Mutations in a minibinder against a Paenibacillaceae serine/threonine protein kinase

The target was a serine/threonine protein kinase from Paenibacillaceae, and the sequence used may represent only one domain. Its site was largely helical, with some loop residues, and combined nonpolar side chains with several lysines and an arginine.

Target sequence: MAYTQYGIRPELVEMVKTRLKSPERKEKLKLMVKPLTKKDLQDRATVAKLVGRAAKVLNIAPSSTERERIVSFILDQKIDPKNTLHLIKLWGMFR

Starting binder, 85 residues: MSAEEFRDMVEFSLDRQDDLARENPDPEADRRMLERMGIAFAERLYEDGLPAEFDEILDLIRNHSPAARITAAYFERRFRELMSQ

Predicted starting complex, target first:
Amino acid sequence: MAYTQYGIRPELVEMVKTRLKSPERKEKLKLMVKPLTKKDLQDRATVAKLVGRAAKVLNIAPSSTERERIVSFILDQKIDPKNTLHLIKLWGMFR
Amino acid sequence: MSAEEFRDMVEFSLDRQDDLARENPDPEADRRMLERMGIAFAERLYEDGLPAEFDEILDLIRNHSPAARITAAYFERRFRELMSQ
């Protein structure tokens, strides 16, 4: 899987999925990502802040190395939040 | 992908498209995106090996909004094509 090539543990992804079953956490993350632009998601500092905030919502404490790997993965996807087909593809990557 | 995760993807994607269409209306582009989303959902459902979920997912899409009825139509047509090959 593409995310495992970045050294992101599948166990971390499953933990995130499990904690996102909470409607309250889903809503918080949805509001957090709603105003983001494509430019924001290609800015390392912005993405690093987002990852830190998301980790707090999910009550997960990834190491500094894991956070850097997650940030690099997100940047490399060149996510366009206005392209719903892109989002569907990204969702499939985490199966 | 689990059936639960698939349903979450469908709802998230349709909610996101609703928000985008409300914020920057472009009726032709919005309709085409809904059509393409239907095709993408069908192809994903087929690739994930979840044909037993077809009826539930079709209803989920169809009942999301009036605009999503076009998505449901394209989802149904594409999935039936894939199952018949």

The binder met the site mainly through its first two helices. Each round tested one binder mutation against the reference, the best design up to that point. All structures and outcomes described here came from computation, and none was measured in an experiment.

1. E4W replaced a helix 1 glutamate that only grazed target K21. Predicted affinity was essentially unchanged, and the starting design remained the reference. The tryptophan rested against K21, and binder M9 gained contact with target I88, but these additions apparently counted for little.

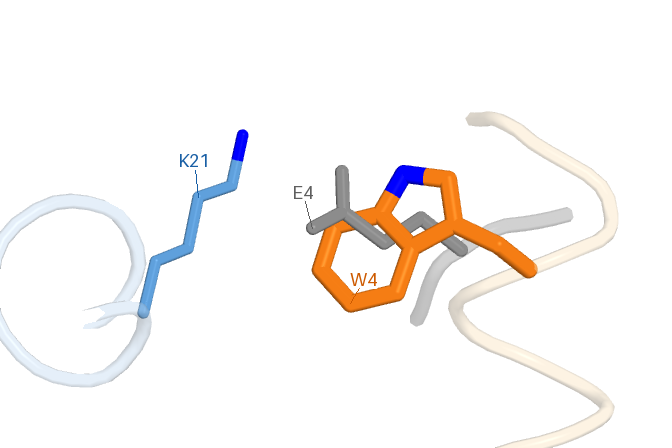
Binder mutation E4W beside target K21, with the old side chain in gray, the new one in orange and the target residue in blue. Throughout, dashed lines are the polar contacts of just the one model drawn; the text follows the consensus of the predictions, so the two can differ.

2. L20Q altered a helix 1 leucine that lay against K82 in a target loop. The variant underperformed in silico and was dropped. Glutamine still touched K82, and binder M1 reached target R95, so the contacts did not explain the loss.

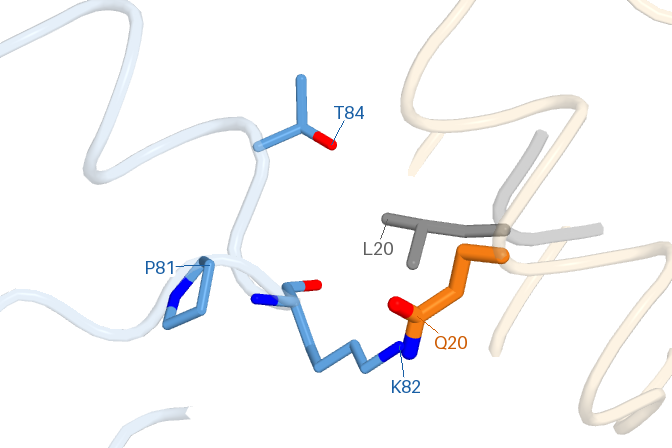
L20Q with target P81, K82 and T84.

3. D48E lengthened the helix 2 side chain that formed a salt bridge with target R95. The calculation had no clear preference, so D48 stayed. Glutamate kept the bridge and also lay along R95, suggesting that charge mattered more than reach.

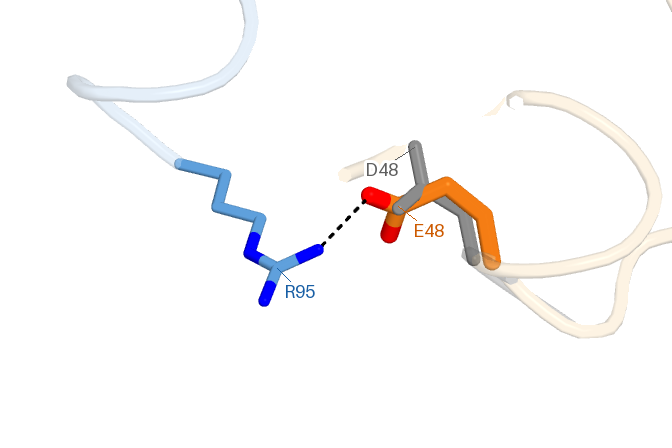
D48E next to target R95.

4. M9Q exchanged the helix 1 methionine that leaned on target W91. The design was predicted to bind far more weakly and was discarded. It could not be placed reliably on the target, leaving its contacts unknown. A polar amide was probably a poor substitute for a nonpolar chain against the tryptophan ring.

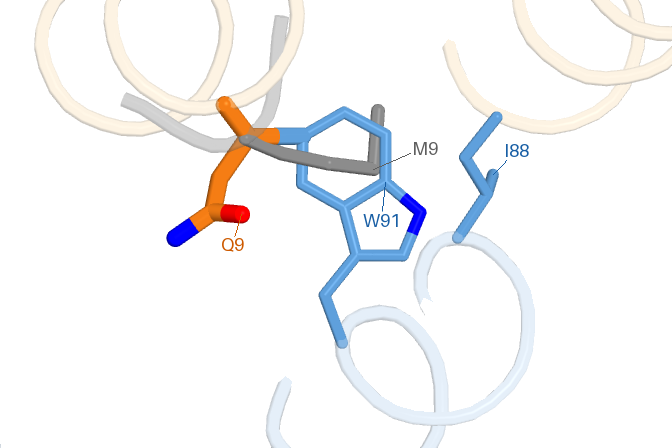
M9Q with target I88 and W91.

5. L20E put an acid in place of the leucine beside target K82. Predicted affinity decreased, and leucine was retained. Glutamate touched K82 without forming a salt bridge, so the opposite charge apparently could not make up for leucine's fit.

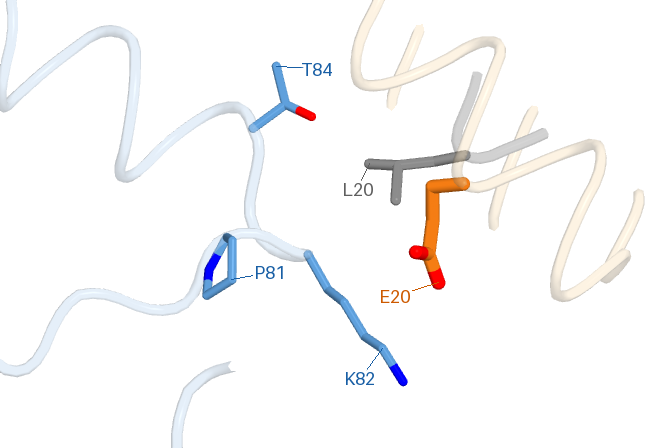
L20E near target P81, K82 and T84.

6. R44I replaced a helix 2 arginine that sat close to the likewise positive target R95. The variant outperformed the starting design in silico and became the reference. Isoleucine only brushed target I88 and R95, while binder E47 gained a salt bridge with R95. Binder M1 shifted from target W91 to R95, and binder A40 lost contact with I88. The benefit probably came more from relieving charge repulsion than from the isoleucine's own packing.

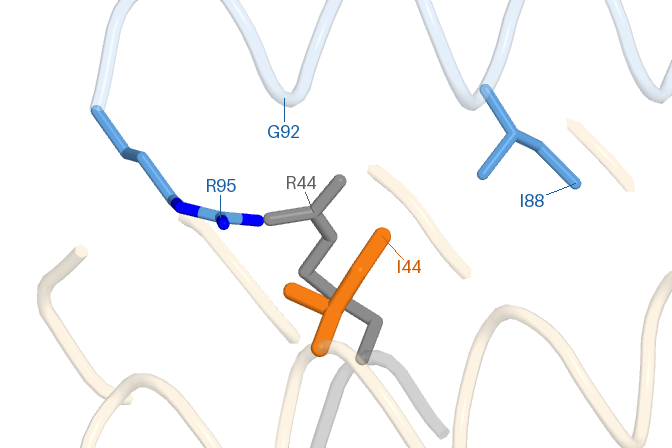
R44I with target I88, G92 and R95.

7. E23D shortened a helix 1 glutamate in marginal contact with target K34. The result was computed to be level with the reference, which kept E23. Aspartate had no lasting contact with the target, implying that the original touch contributed little.

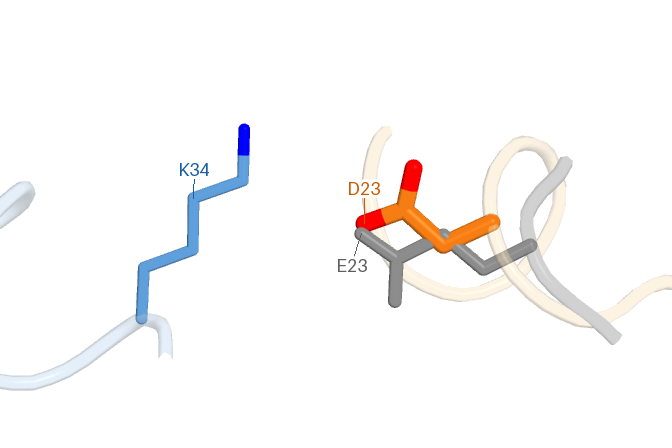
E23D and target K34.

8. S13A removed the hydroxyl from a helix 1 serine set against target I88. The modelled interface was neither better nor worse, and serine stayed. Alanine preserved the I88 contact. Binder M1 and F6 met target W91 as binder D8 and F12 left it, and binder M9 reached I88. The hydroxyl therefore seemed dispensable.

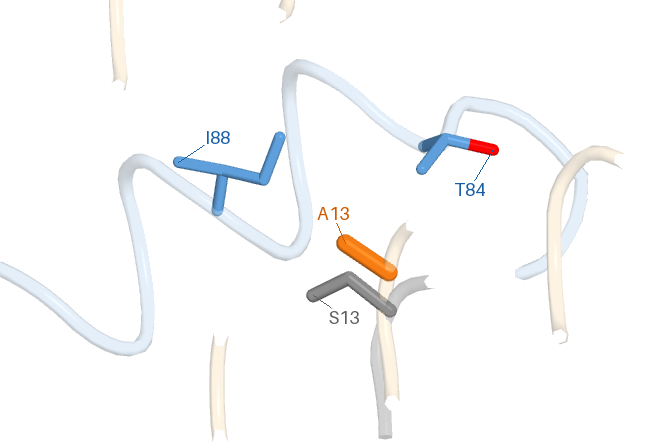
S13A beside target T84 and I88.

9. L20M swapped the leucine on target K82 for an unbranched nonpolar residue. The calculation disfavored the mutation, and it was not kept. Methionine maintained the K82 contact, as glutamine and glutamate had. Since all three fell short, leucine's branched shape may have mattered beyond its hydrophobicity.

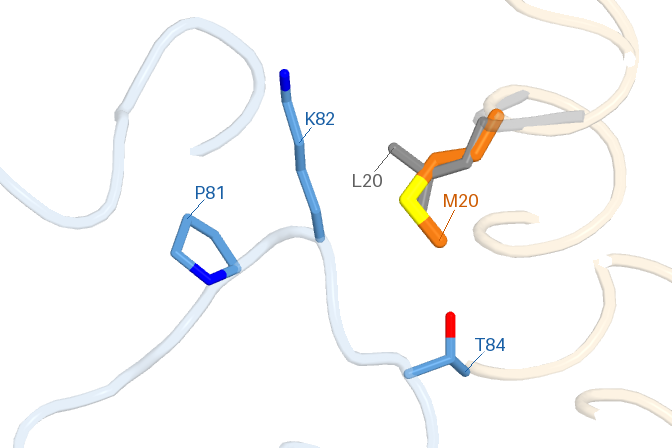
L20M with target P81, K82 and T84.

10. R16W replaced a helix 1 arginine that was hydrogen-bonded to the backbone of target P81. This design was predicted to bind more tightly, making R16W/R44I the reference. Tryptophan nestled among target K30, V33, K34, T84 and L87, kept a hydrogen bond to the P81 backbone and added a backbone hydrogen bond with K34. Binder D19 gained a salt bridge with K30, and binder F12 and M33 reached target K26 and N83 respectively, although binder D8 lost its bridge to K26. The ring likely filled a nonpolar hollow lined partly by lysine stems, and removing a positive charge near those lysines may also have helped.

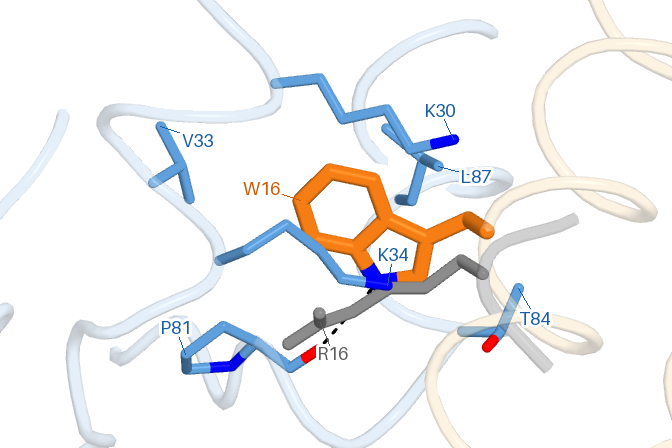
R16W among target K30, V33, K34, P81, T84 and L87.

11. S13R introduced a long, charged side chain where serine adjoined target I88. Predicted affinity decreased sharply, and the reference stood. No dependable binding arrangement emerged. Given that alanine was tolerated, arginine was probably too bulky, or too costly to bury, at this spot.

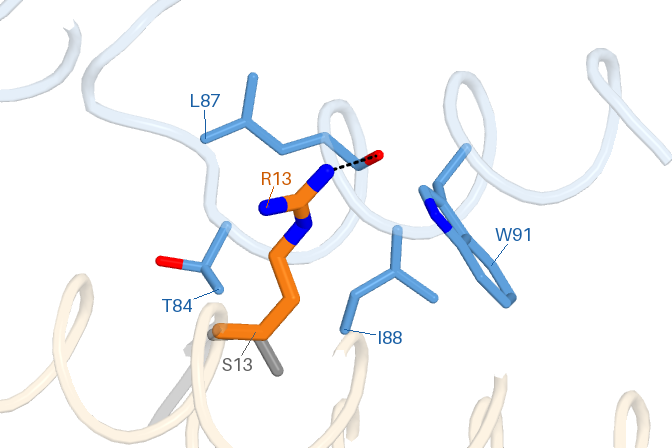
S13R with target T84, L87, I88 and W91.

12. D15S changed a helix 1 aspartate that, in the reference, made only slight contact with target K30. Predicted binding held steady, and the mutation was not adopted. Serine formed a hydrogen bond with K30, perhaps trading a loose charge attraction for an interaction of similar worth.

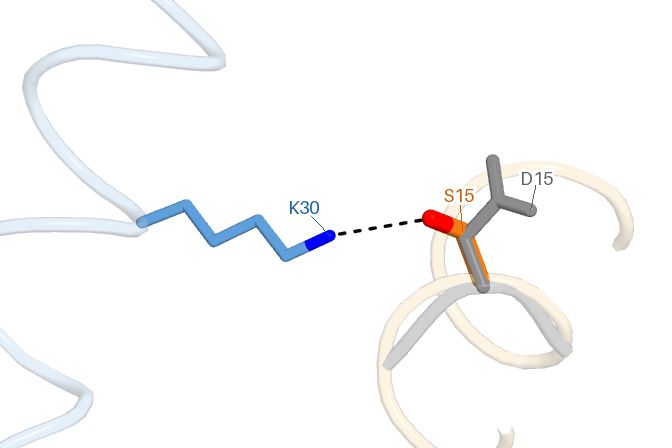
D15S beside target K30.

13. R36F substituted an aromatic ring for the helix 2 arginine lying on target L85. The two designs performed comparably in silico, so R36 remained. Phenylalanine also covered L85, suggesting that arginine's aliphatic stem already supplied adequate packing.

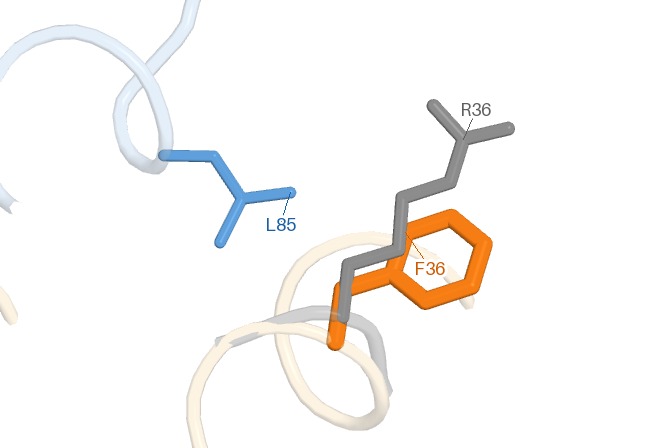
R36F next to target L85.

14. M9I placed a branched residue where methionine met target W91. Predicted affinity hardly moved, leaving the reference as it was. Isoleucine held the W91 contact and binder I44 settled against target R95, while binder D8 and F12 lost W91 and F12 also lost target K26. Set beside M9Q, this pointed to a need for nonpolar character more than for one shape.

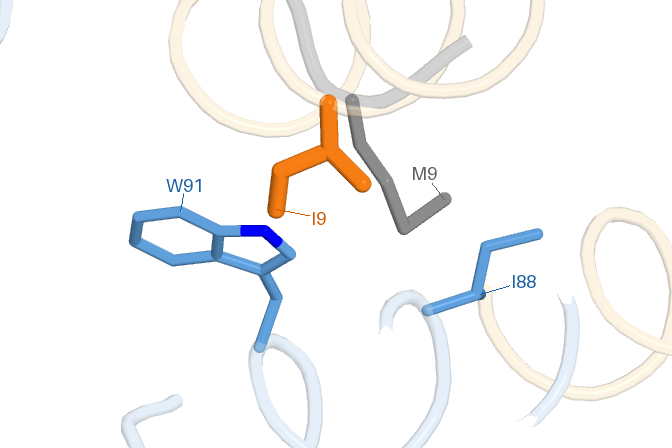
M9I with target I88 and W91.

15. M33L altered a helix 2 methionine spanning target N83, T84 and L85. The calculation rated both versions about equally, and methionine stayed. Leucine retained only L85, so the other contacts appeared to add little.

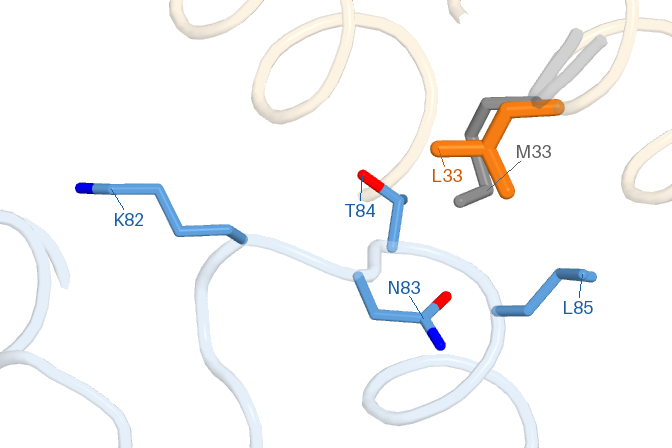
M33L near target K82, N83, T84 and L85.

16. E23K reversed the charge of the glutamate that skimmed target K34. There was no appreciable change in predicted binding, and the mutation was left out. Lysine was just as marginal at K34, while binder D8 recovered its salt bridge with target K26. The position was probably too peripheral for its charge to matter.

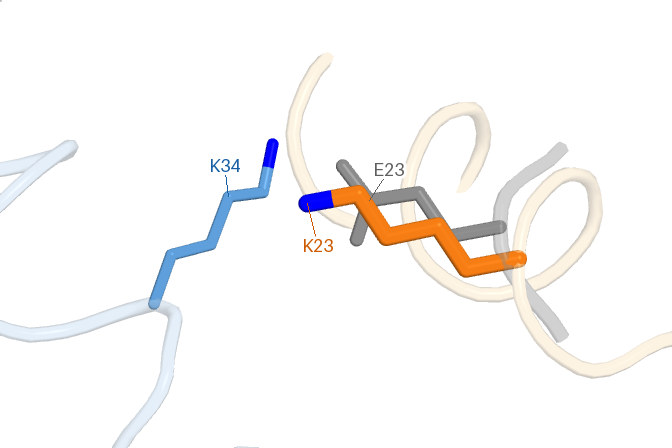
E23K and target K34.

17. W16F put a smaller ring in place of the tryptophan that contacted target K30, V33, K34, T84 and L87 and made hydrogen bonds with P81 and K34. The variant roughly matched the reference in silico, and W16 was kept. Phenylalanine touched K30, T84 and L87 without either hydrogen bond, and binder D8 lost contact with target W91. An uncharged aromatic ring in this hollow thus seemed to provide most of the benefit.

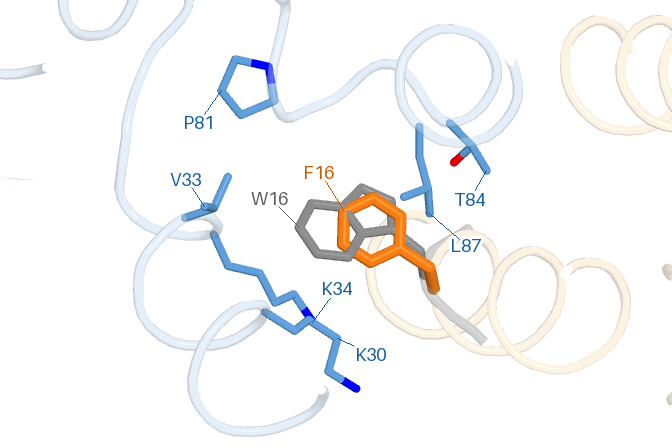
W16F among target K30, V33, K34, P81, T84 and L87.

The best design overall was R16W/R44I. It was predicted to bind far more tightly than the starting binder, and its interface was modelled with confidence.

Final sequence: MSAEEFRDMVEFSLDWQDDLARENPDPEADRRMLERMGIAFAEILYEDGLPAEFDEILDLIRNHSPAARITAAYFERRFRELMSQ

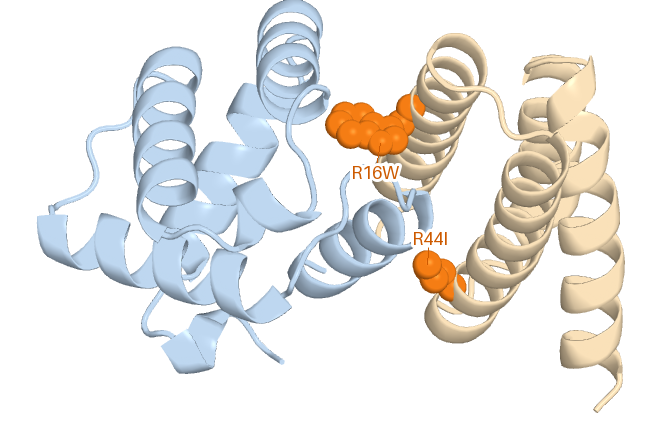
The whole final complex, with the target in pale blue, the binder in pale orange and the R16W/R44I side chains as orange spheres.

The predictions favored a binder that covered the target's nonpolar patch and met its basic surroundings with acids. In the final model, binder M9 and F12 lay on target W91, binder S13, M37 and F41 on target I88, and binder M33 and R36 on target L85. Binder Q17 hydrogen-bonded to target T84. Salt bridges joined binder D19 to target K30 and K34, and binder E47 and D48 to target R95. Of these binder residues, F12, Q17, D19, M37, F41 and E47 were never mutated, so their importance was untested.

On the binder, the calculations preferred an aromatic ring at position 16, a nonpolar residue such as methionine or isoleucine at 9, a small side chain at 13 and leucine at 20. At 44, uncharged isoleucine was favored over arginine. Positions 4, 15, 23, 33, 36 and 48 accepted the substitutions tried without a predicted gain. The choices to avoid, by these predictions, were above all a polar residue at 9 and a bulky charged one at 13, along with replacing L20 or leaving arginine at 16 or 44 near the target's own positive charges.